A binder at this site had to cover nonpolar side chains spread over loops and short helical stretches while accommodating the charged groups beside them. The target was a DUF952 domain-containing protein from Planctomycetota, and the binder was a helical minibinder of 68 residues.

Target sequence: MPCAFLLIEPSVWESFKGELYYPPNYDSEGFIHLSYNHQLTWAANKFYAKAEGVLALEINLDALGPFVQEEPASSMGLFPHLHCGLPVKTIVTVHQGSRNAEGQWVFESV

Starting binder sequence: NNIYNMSIEELREEVRYKKEILALYESMLEIFKSLGPSTKGIVRILEEMIAEYRAQIAELKARIKELQ

Modelled complex:
């Protein structure tokens, strides 16, 4: 079962109520940015370097496959883009980020 | 995967897995239907996937029955 991850700040996730999540930039972009396992820590440190916390929401892509397109976004290869709102029921596990000795985000439970 | 090359244990695992995905598709269908006509394209895709998964599960179950 392929897995991908949505990065999100804990405060944003904890305040969300509902069955279908749309990040703030969905209306302008038309898709949700996800990361594969090998892209996860790169993306967290690229986009959440100064954040107080970060979560990685592990998502079952087999249920979302018809709505996912892979597109280039960096030297880390093709990233999964989700072209619908994220159904909460497709979230398998919530992983908390922690800082290593160098101050970089890592996800030890991934 | 070619179902005729799978052991009975592999077939049973595939059925269980496809039933899990089917249940997710059915839940997603309920959610997107409730949002009205803006999700009509998504709803149509989900209906097609549900039909396809049901057919695949039926085929797998028929093969398991042949091997029992």
């Amino acid at each position: 079962m392929p897995c991908a991850f949505l990065l999100i700040e804990p405060s944003v996730w904890e305040s969300f109520k509902g069955e279908l999540y749309y990040p703030p930039n969905y209306d302008s972009e038309g898709f949700i940015h996800l990361s594969y396992n090998h892209q996860l820590t790169w993306a967290a440190n690229k986009f959440y370097a100064k954040a107080e916390g970060v979560l990685a929401l592990e998502i079952n892509l087999d249920a979302l496959g018809p709505f996912v397109q892979e597109e280039p976004a960096s030297s880390m290869g093709l990233f999964p883009h989700l072209h619908c709102g994220l159904p909460v029921k497709t979230i398998v596990t919530v992983h908390q980020g922690s800082r290593n000795a160098e101050g970089q985000w890592v996800f030890e439970s991934v | 995967n070619n179902i005729y090359n799978m052991s009975i244990e592999e077939l049973r695992e595939e059925v269980r897995y496809k039933k899990e995905i089917l249940a997710l598709y059915e839940s997603m269908l309920e959610i997107f239907k409730s949002l009205g006509p803006s999700t009509k394209g998504i709803v149509r895709i989900l209906e097609e996937m549900i039909a396809e998964y049901r057919a695949q599960i039926a085929e797998l179950k028929a093969r398991i029955k042949e091997l029992q």

All structures and binding outcomes here were computational estimates, and none was measured.

On the binder's first helix, Tyr17 lay against target Met1 and hydrogen-bonded to Asp62, while Tyr25 bonded to the Asp62 backbone. The same helix set Leu24 against target Ala63 and Lys89, Met28 against Leu64, Phe67 and Pro87, and Ile31 and Phe32 around Leu20. From the second helix, Ile42, Ile45, Leu46 and Met49 covered the target's Pro66 and Phe67 loop. Each step applied script-chosen substitutions to the best design so far, called the parent.

## Step 1: Leu35 to Met and Ile45 to Phe

I'd call Leu35 to Met with Ile45 to Phe a heavy loser for predicted binding. Binder Leu35 had only grazed target Leu20, whereas Ile45 had rested on target Pro66 and Phe67. The variant could not be placed reliably and was dropped. A phenyl ring may have crowded the loop, but the two substitutions were not tested separately.

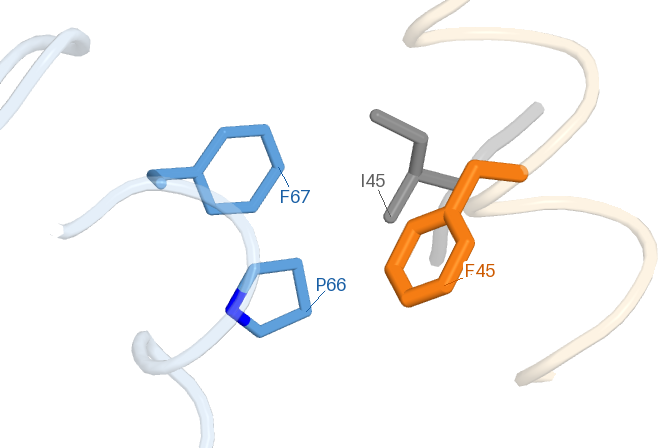
Ile45 to Phe beside target Pro66 and Phe67, with the old side chain gray, the new one orange and target residues blue. The close-ups each come from a single predicted structure, whose polar contacts are dashed; the text goes by what most predictions agree on, which may be fewer bonds.

## Step 2: Met28 to Gln and Ile45 to Leu

Should the binder carry Met28 to Gln and Ile45 to Leu, the prediction ran, its affinity would fall sharply. No dependable complex emerged, and the parent stayed. Glutamine brought a polar amide where methionine had met target Leu64, Phe67 and Pro87, and leucine shifted the branch point of the side chain over Pro66 and Phe67. Either could have been responsible.

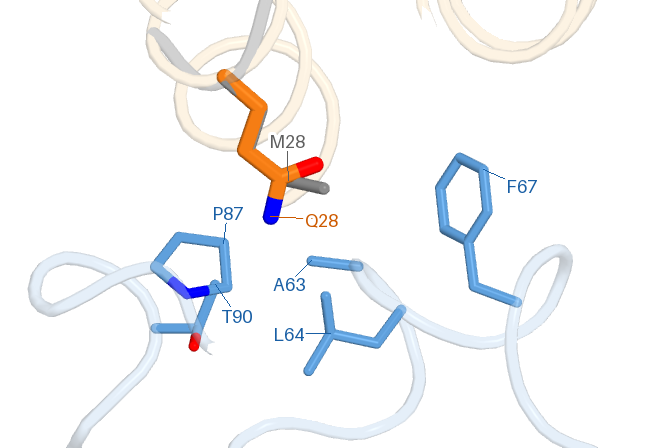
Met28 to Gln, overlaid on the parent's pose, with target Ala63, Leu64, Phe67, Pro87 and Thr90.

## Step 3: Ile21 to Thr

Against the parent, the Ile21 to Thr variant lost badly on predicted affinity and was discarded. Binder Ile21 had only brushed target Asn60, Asp62 and Ala63, yet the variant had no convincing docked position. Such light contacts did not explain so large a loss.

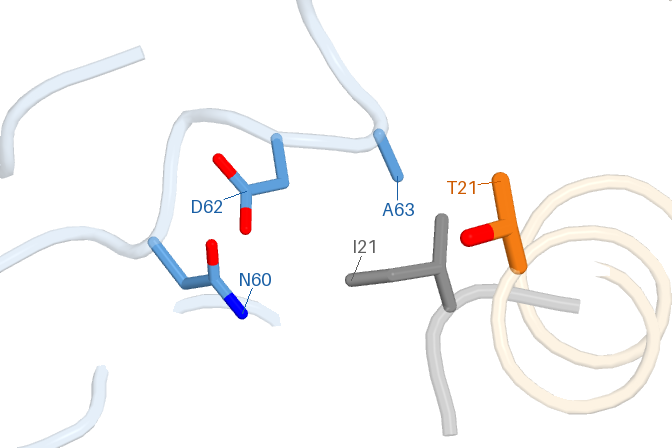
Ile21 to Thr near target Asn60, Asp62 and Ala63.

## Step 4: Ile21 to Asp

For the binder carrying Ile21 to Asp, modeled association was strongly disfavored relative to the parent, which was retained. The variant's placement was uncertain. A carboxylate near target Asp62 could have been repelled, but neutral threonine had also fared poorly, so losing isoleucine may have mattered more than gaining charge.

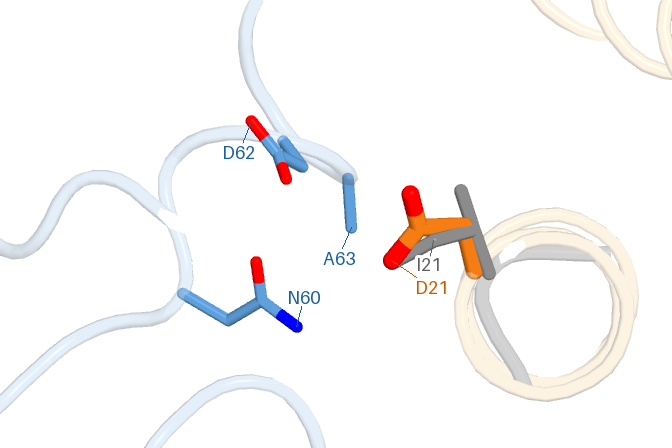
Ile21 to Asp, superimposed on the parent's pose, with target Asn60, Asp62 and Ala63.

## Step 5: Ser27 to Asp

Predicted binding by the Ser27 to Asp variant surpassed that of the parent. Serine had scarcely reached target Lys89, whereas aspartate lay against it and formed a salt bridge. Pairing opposite charges beside the nonpolar patch probably supplied the gain, even though binder Tyr17 lost its contact with target Met1. Asp27 was carried forward.

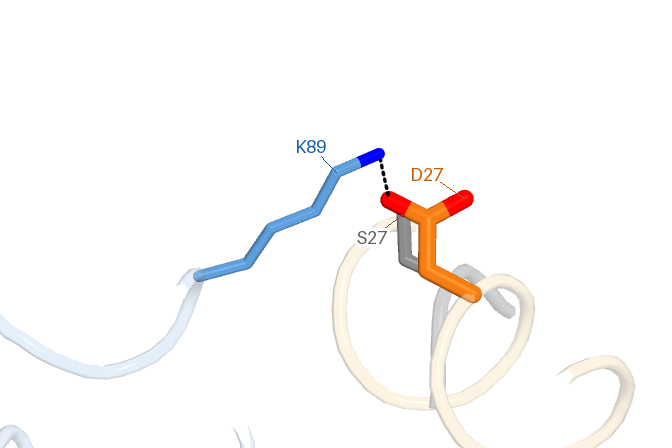
Ser27 to Asp with target Lys89.

## Step 6: Tyr17 to Asn

The substitution modeled here was Tyr17 to Asn, and it appeared to impair binding severely. Tyrosine had both leaned on target Asp62 and hydrogen-bonded to it. Asparagine can also donate hydrogen bonds, but was probably too short to make this one. The variant lacked a reliable pose and was set aside.

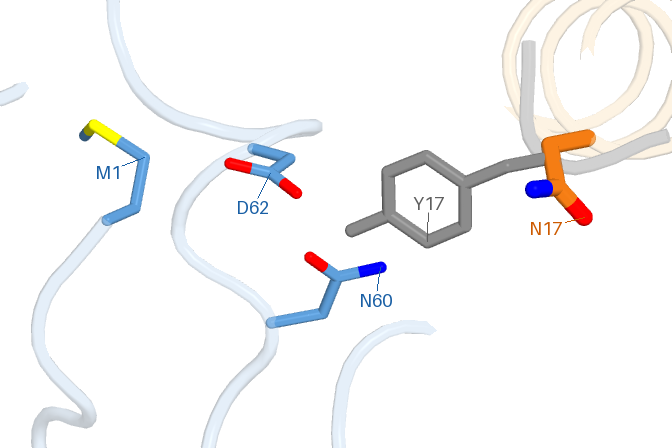
Tyr17 to Asn near target Met1, Asn60 and Asp62.

## Step 7: Ile31 to His and Met49 to Trp

I'd call Ile31 to His with Met49 to Trp a loser for predicted binding, by a wide margin. Binder Ile31 had covered target Glu19 and Leu20, and binder Met49 had met target Pro66. With no trustworthy complex, the cost of a polar imidazole could not be separated from that of a bulky indole. Neither was kept.

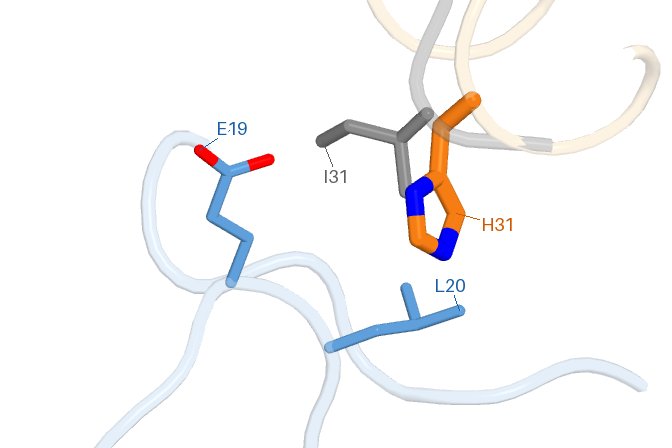
Ile31 to His beside target Glu19 and Leu20.

## Step 8: Tyr17 to Pro

With Tyr17 to Pro, the binder's affinity was expected to fall steeply. No clear binding arrangement was found, and tyrosine stayed. Like asparagine, proline removed the long aromatic side chain that had reached target Asp62. Lacking a backbone amide hydrogen, it may also have disturbed the first helix.

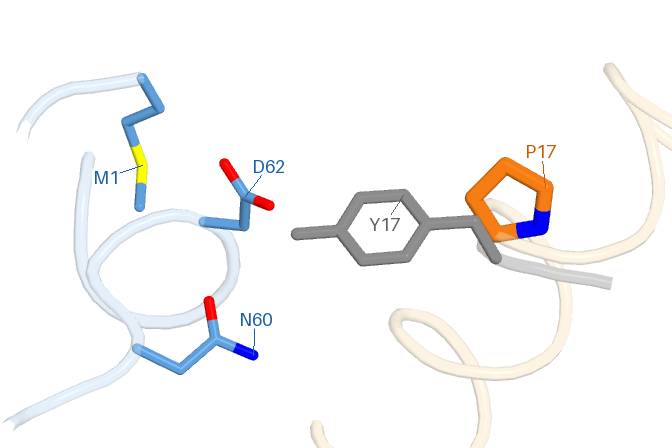
Tyr17 to Pro near target Met1, Asn60 and Asp62.

## Step 9: Phe32 to Ile

Against the parent, the Phe32 to Ile variant roughly tied on predicted affinity. Isoleucine kept the contact with target Leu20 but gave up Cys84. Elsewhere, binder Met28 picked up target Cys84, binder Leu24 traded target Ala63 for Pro87, and binder Tyr25 gained a hydrogen bond to the Ala63 backbone. Binder Tyr17 and Ile21 no longer packed against target Asp62. These shifts may have canceled out, and the parent kept Phe32.

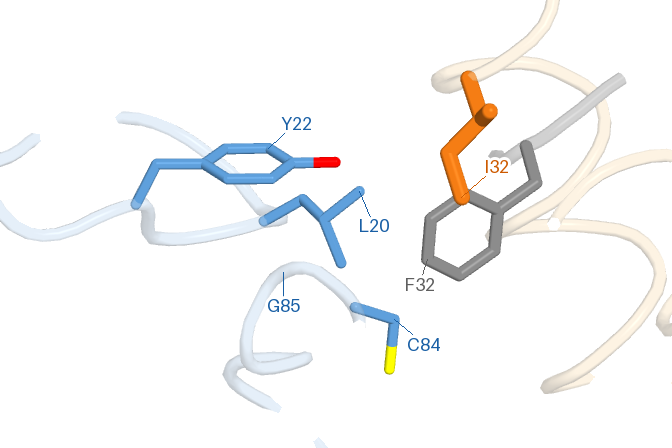
Phe32 to Ile with target Leu20, Tyr22, Cys84 and Gly85.

## Step 10: Ile21 to Val

For the binder carrying Ile21 to Val, computed association was far less favorable than for the parent. In the parent, Ile21 by now sat against target Asp62. Valine is also nonpolar and branched, with just one carbon fewer, yet it gave no credible pose and was rejected. This suggested that the position depended on size and shape, beyond nonpolar character alone.

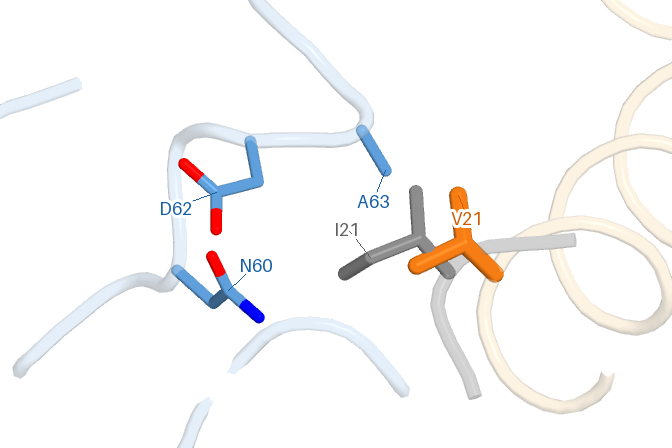
Ile21 to Val near target Asn60, Asp62 and Ala63.

## Step 11: Ile31 to Phe

Predicted binding by the Ile31 to Phe variant trailed far behind that of the parent. Isoleucine had fitted against target Glu19 and Leu20, whereas the variant could not be docked with confidence. A rigid ring may have suited that spot poorly, which would also fit the earlier histidine result. Ile31 remained.

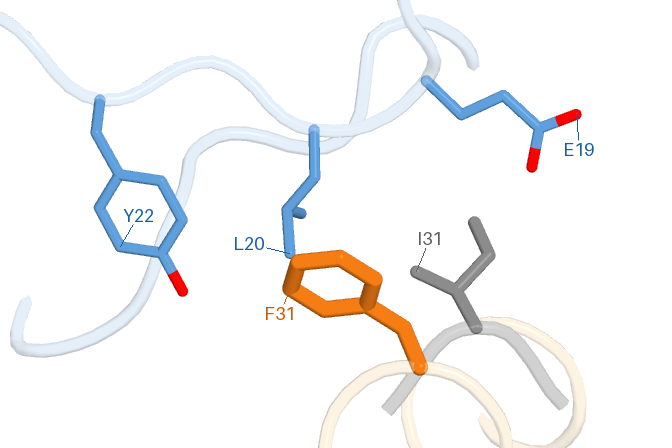
Ile31 to Phe with target Glu19, Leu20 and Tyr22.

## Step 12: Ile45 to Tyr

Ile45 to Tyr was modeled next, and it appeared to weaken binding greatly. The parent's contacts with target Pro66 and Phe67 gave way to an unresolved interface, and the variant was dropped. Because this substitution came alone, it strengthened the inference that an aromatic ring here fitted poorly over the loop.

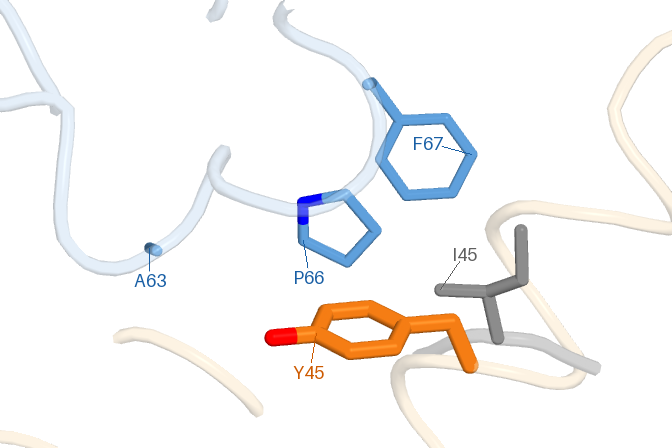
Ile45 to Tyr beside target Ala63, Pro66 and Phe67.

## Step 13: Glu47 to Lys and Lys65 to Ala

I'd call Glu47 to Lys with Lys65 to Ala a winner for predicted binding. Both positions lay on the binder's second helix, and neither touched the target consistently before or after, so contacts did not explain the gain. Altered surface charge or alanine's preference for helices might have helped. Both substitutions joined Asp27 in the parent, their separate contributions unknown.

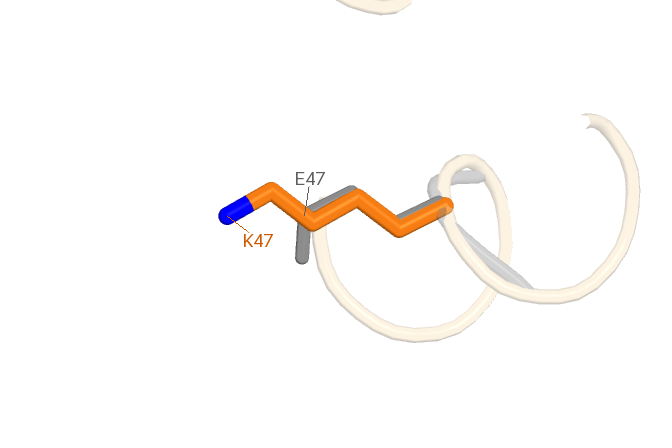
Glu47 to Lys, with no target residue near enough to be drawn.

## Step 14: Tyr17 to His and Ile21 to Asn

Were the binder to carry Tyr17 to His and Ile21 to Asn, its predicted affinity would drop far below the parent's. Both original side chains had pressed against target Asp62, with tyrosine adding a hydrogen bond. The variant had no well-defined pose and was not kept. Shorter reach at position 17 or lost packing at position 21 could each have sufficed, given the earlier single substitutions.

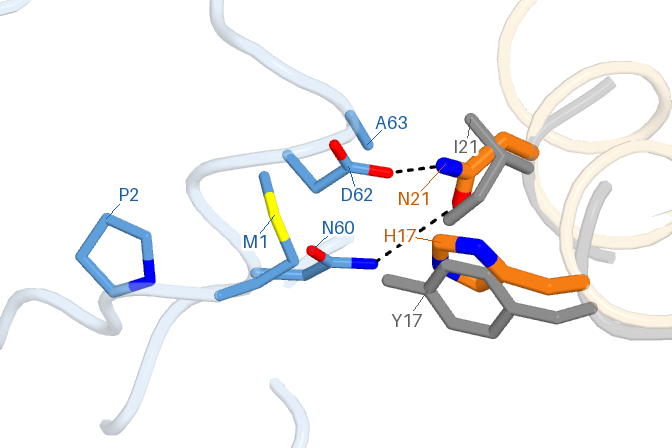
Tyr17 to His and Ile21 to Asn with target Met1, Pro2, Asn60, Asp62 and Ala63.

## Step 15: Ile45 to Met

Against the parent, the Ile45 to Met variant lost heavily on computed affinity. Although nonpolar and flexible, methionine yielded no reliable complex in place of isoleucine's fit on target Pro66 and Phe67. Isoleucine stayed. Every replacement tried here had lacked its branch next to the backbone, so that compact shape may have been what mattered.

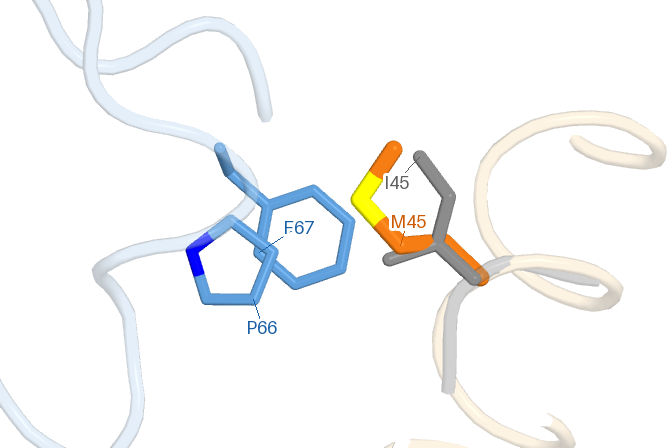
Ile45 to Met beside target Pro66 and Phe67.

## Step 16: Tyr25 to Gln

For the binder carrying Tyr25 to Gln, predicted association was strongly favored over the parent. Tyrosine had hydrogen-bonded to the backbone of target Asp62 and rested on Ala63, while glutamine only skimmed both. Binder Met49 gained contact with target Phe67, binder Met28 lost target Leu64 and Phe67, and binder Ile42 lost target Cys84. Removing the ring may have let the helices settle differently, but the contacts alone did not account for so large a gain. Gln25 was kept.

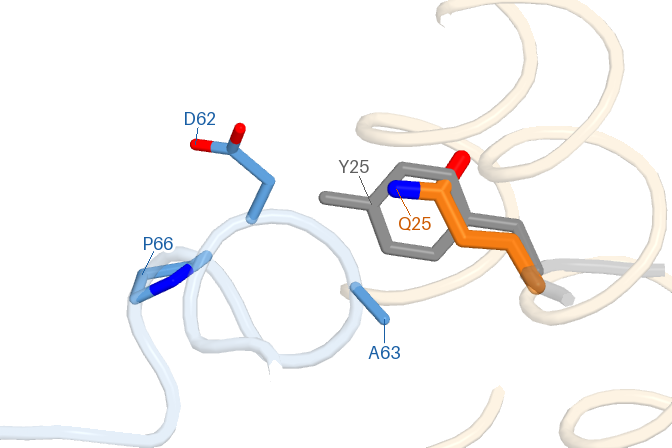
Tyr25 to Gln with target Asp62, Ala63 and Pro66.

## The resulting design and the target's preferences

The best design combined Tyr25 to Gln, Ser27 to Asp, Glu47 to Lys and Lys65 to Ala. Its predicted binding was far better than that of the starting design, and its interface was modeled with confidence.

Final binder sequence: NNIYNMSIEELREEVRYKKEILALQEDMLEIFKSLGPSTKGIVRILKEMIAEYRAQIAELKARIAELQ

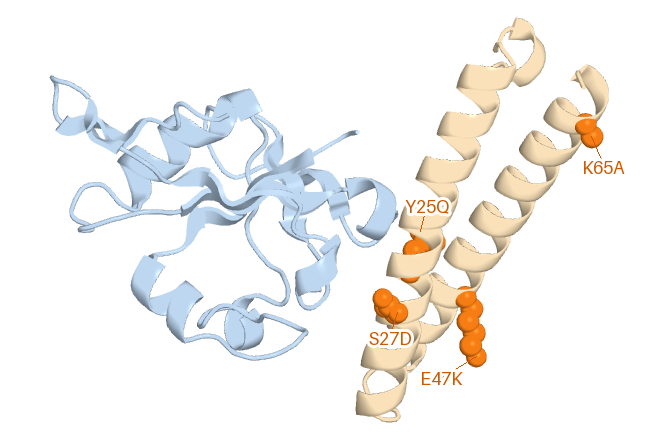
The whole final complex, with the target pale blue, the binder pale orange and side chains that differ from the start as orange spheres.

The predictions favored closely fitted nonpolar cover for target Phe67, supplied by binder Ile42, Ile45, Leu46 and Met49, with Met49 also reaching target Leu64 and Pro66. On the first helix, binder Leu24 met target Ala63 and Lys89, Met28 met target Pro87, and Ile31 and Phe32 shared target Leu20. Binder positions 24, 42 and 46 were never varied, and 28 and 49 changed only alongside other positions, so their requirements remained less certain.

Around that patch, the models favored an acidic side chain at binder position 27 for target Lys89, and a long aromatic hydrogen-bond donor at 17, where tyrosine finally bonded to both target Asn60 and Asp62. At 25 they preferred glutamine to tyrosine, so an existing hydrogen bond was not always worth preserving. Away from the interface, binder Lys47 and Ala65 were favored as a pair.

The changes to avoid, as predicted, were replacing binder Tyr17, putting smaller or polar residues at 21, adding rings at 31 or 45, and assuming that any nonpolar residue could stand in for isoleucine. Position 32 tolerated either phenylalanine or isoleucine, but at 21, 31 and 45 the predictions favored isoleucine over everything tried.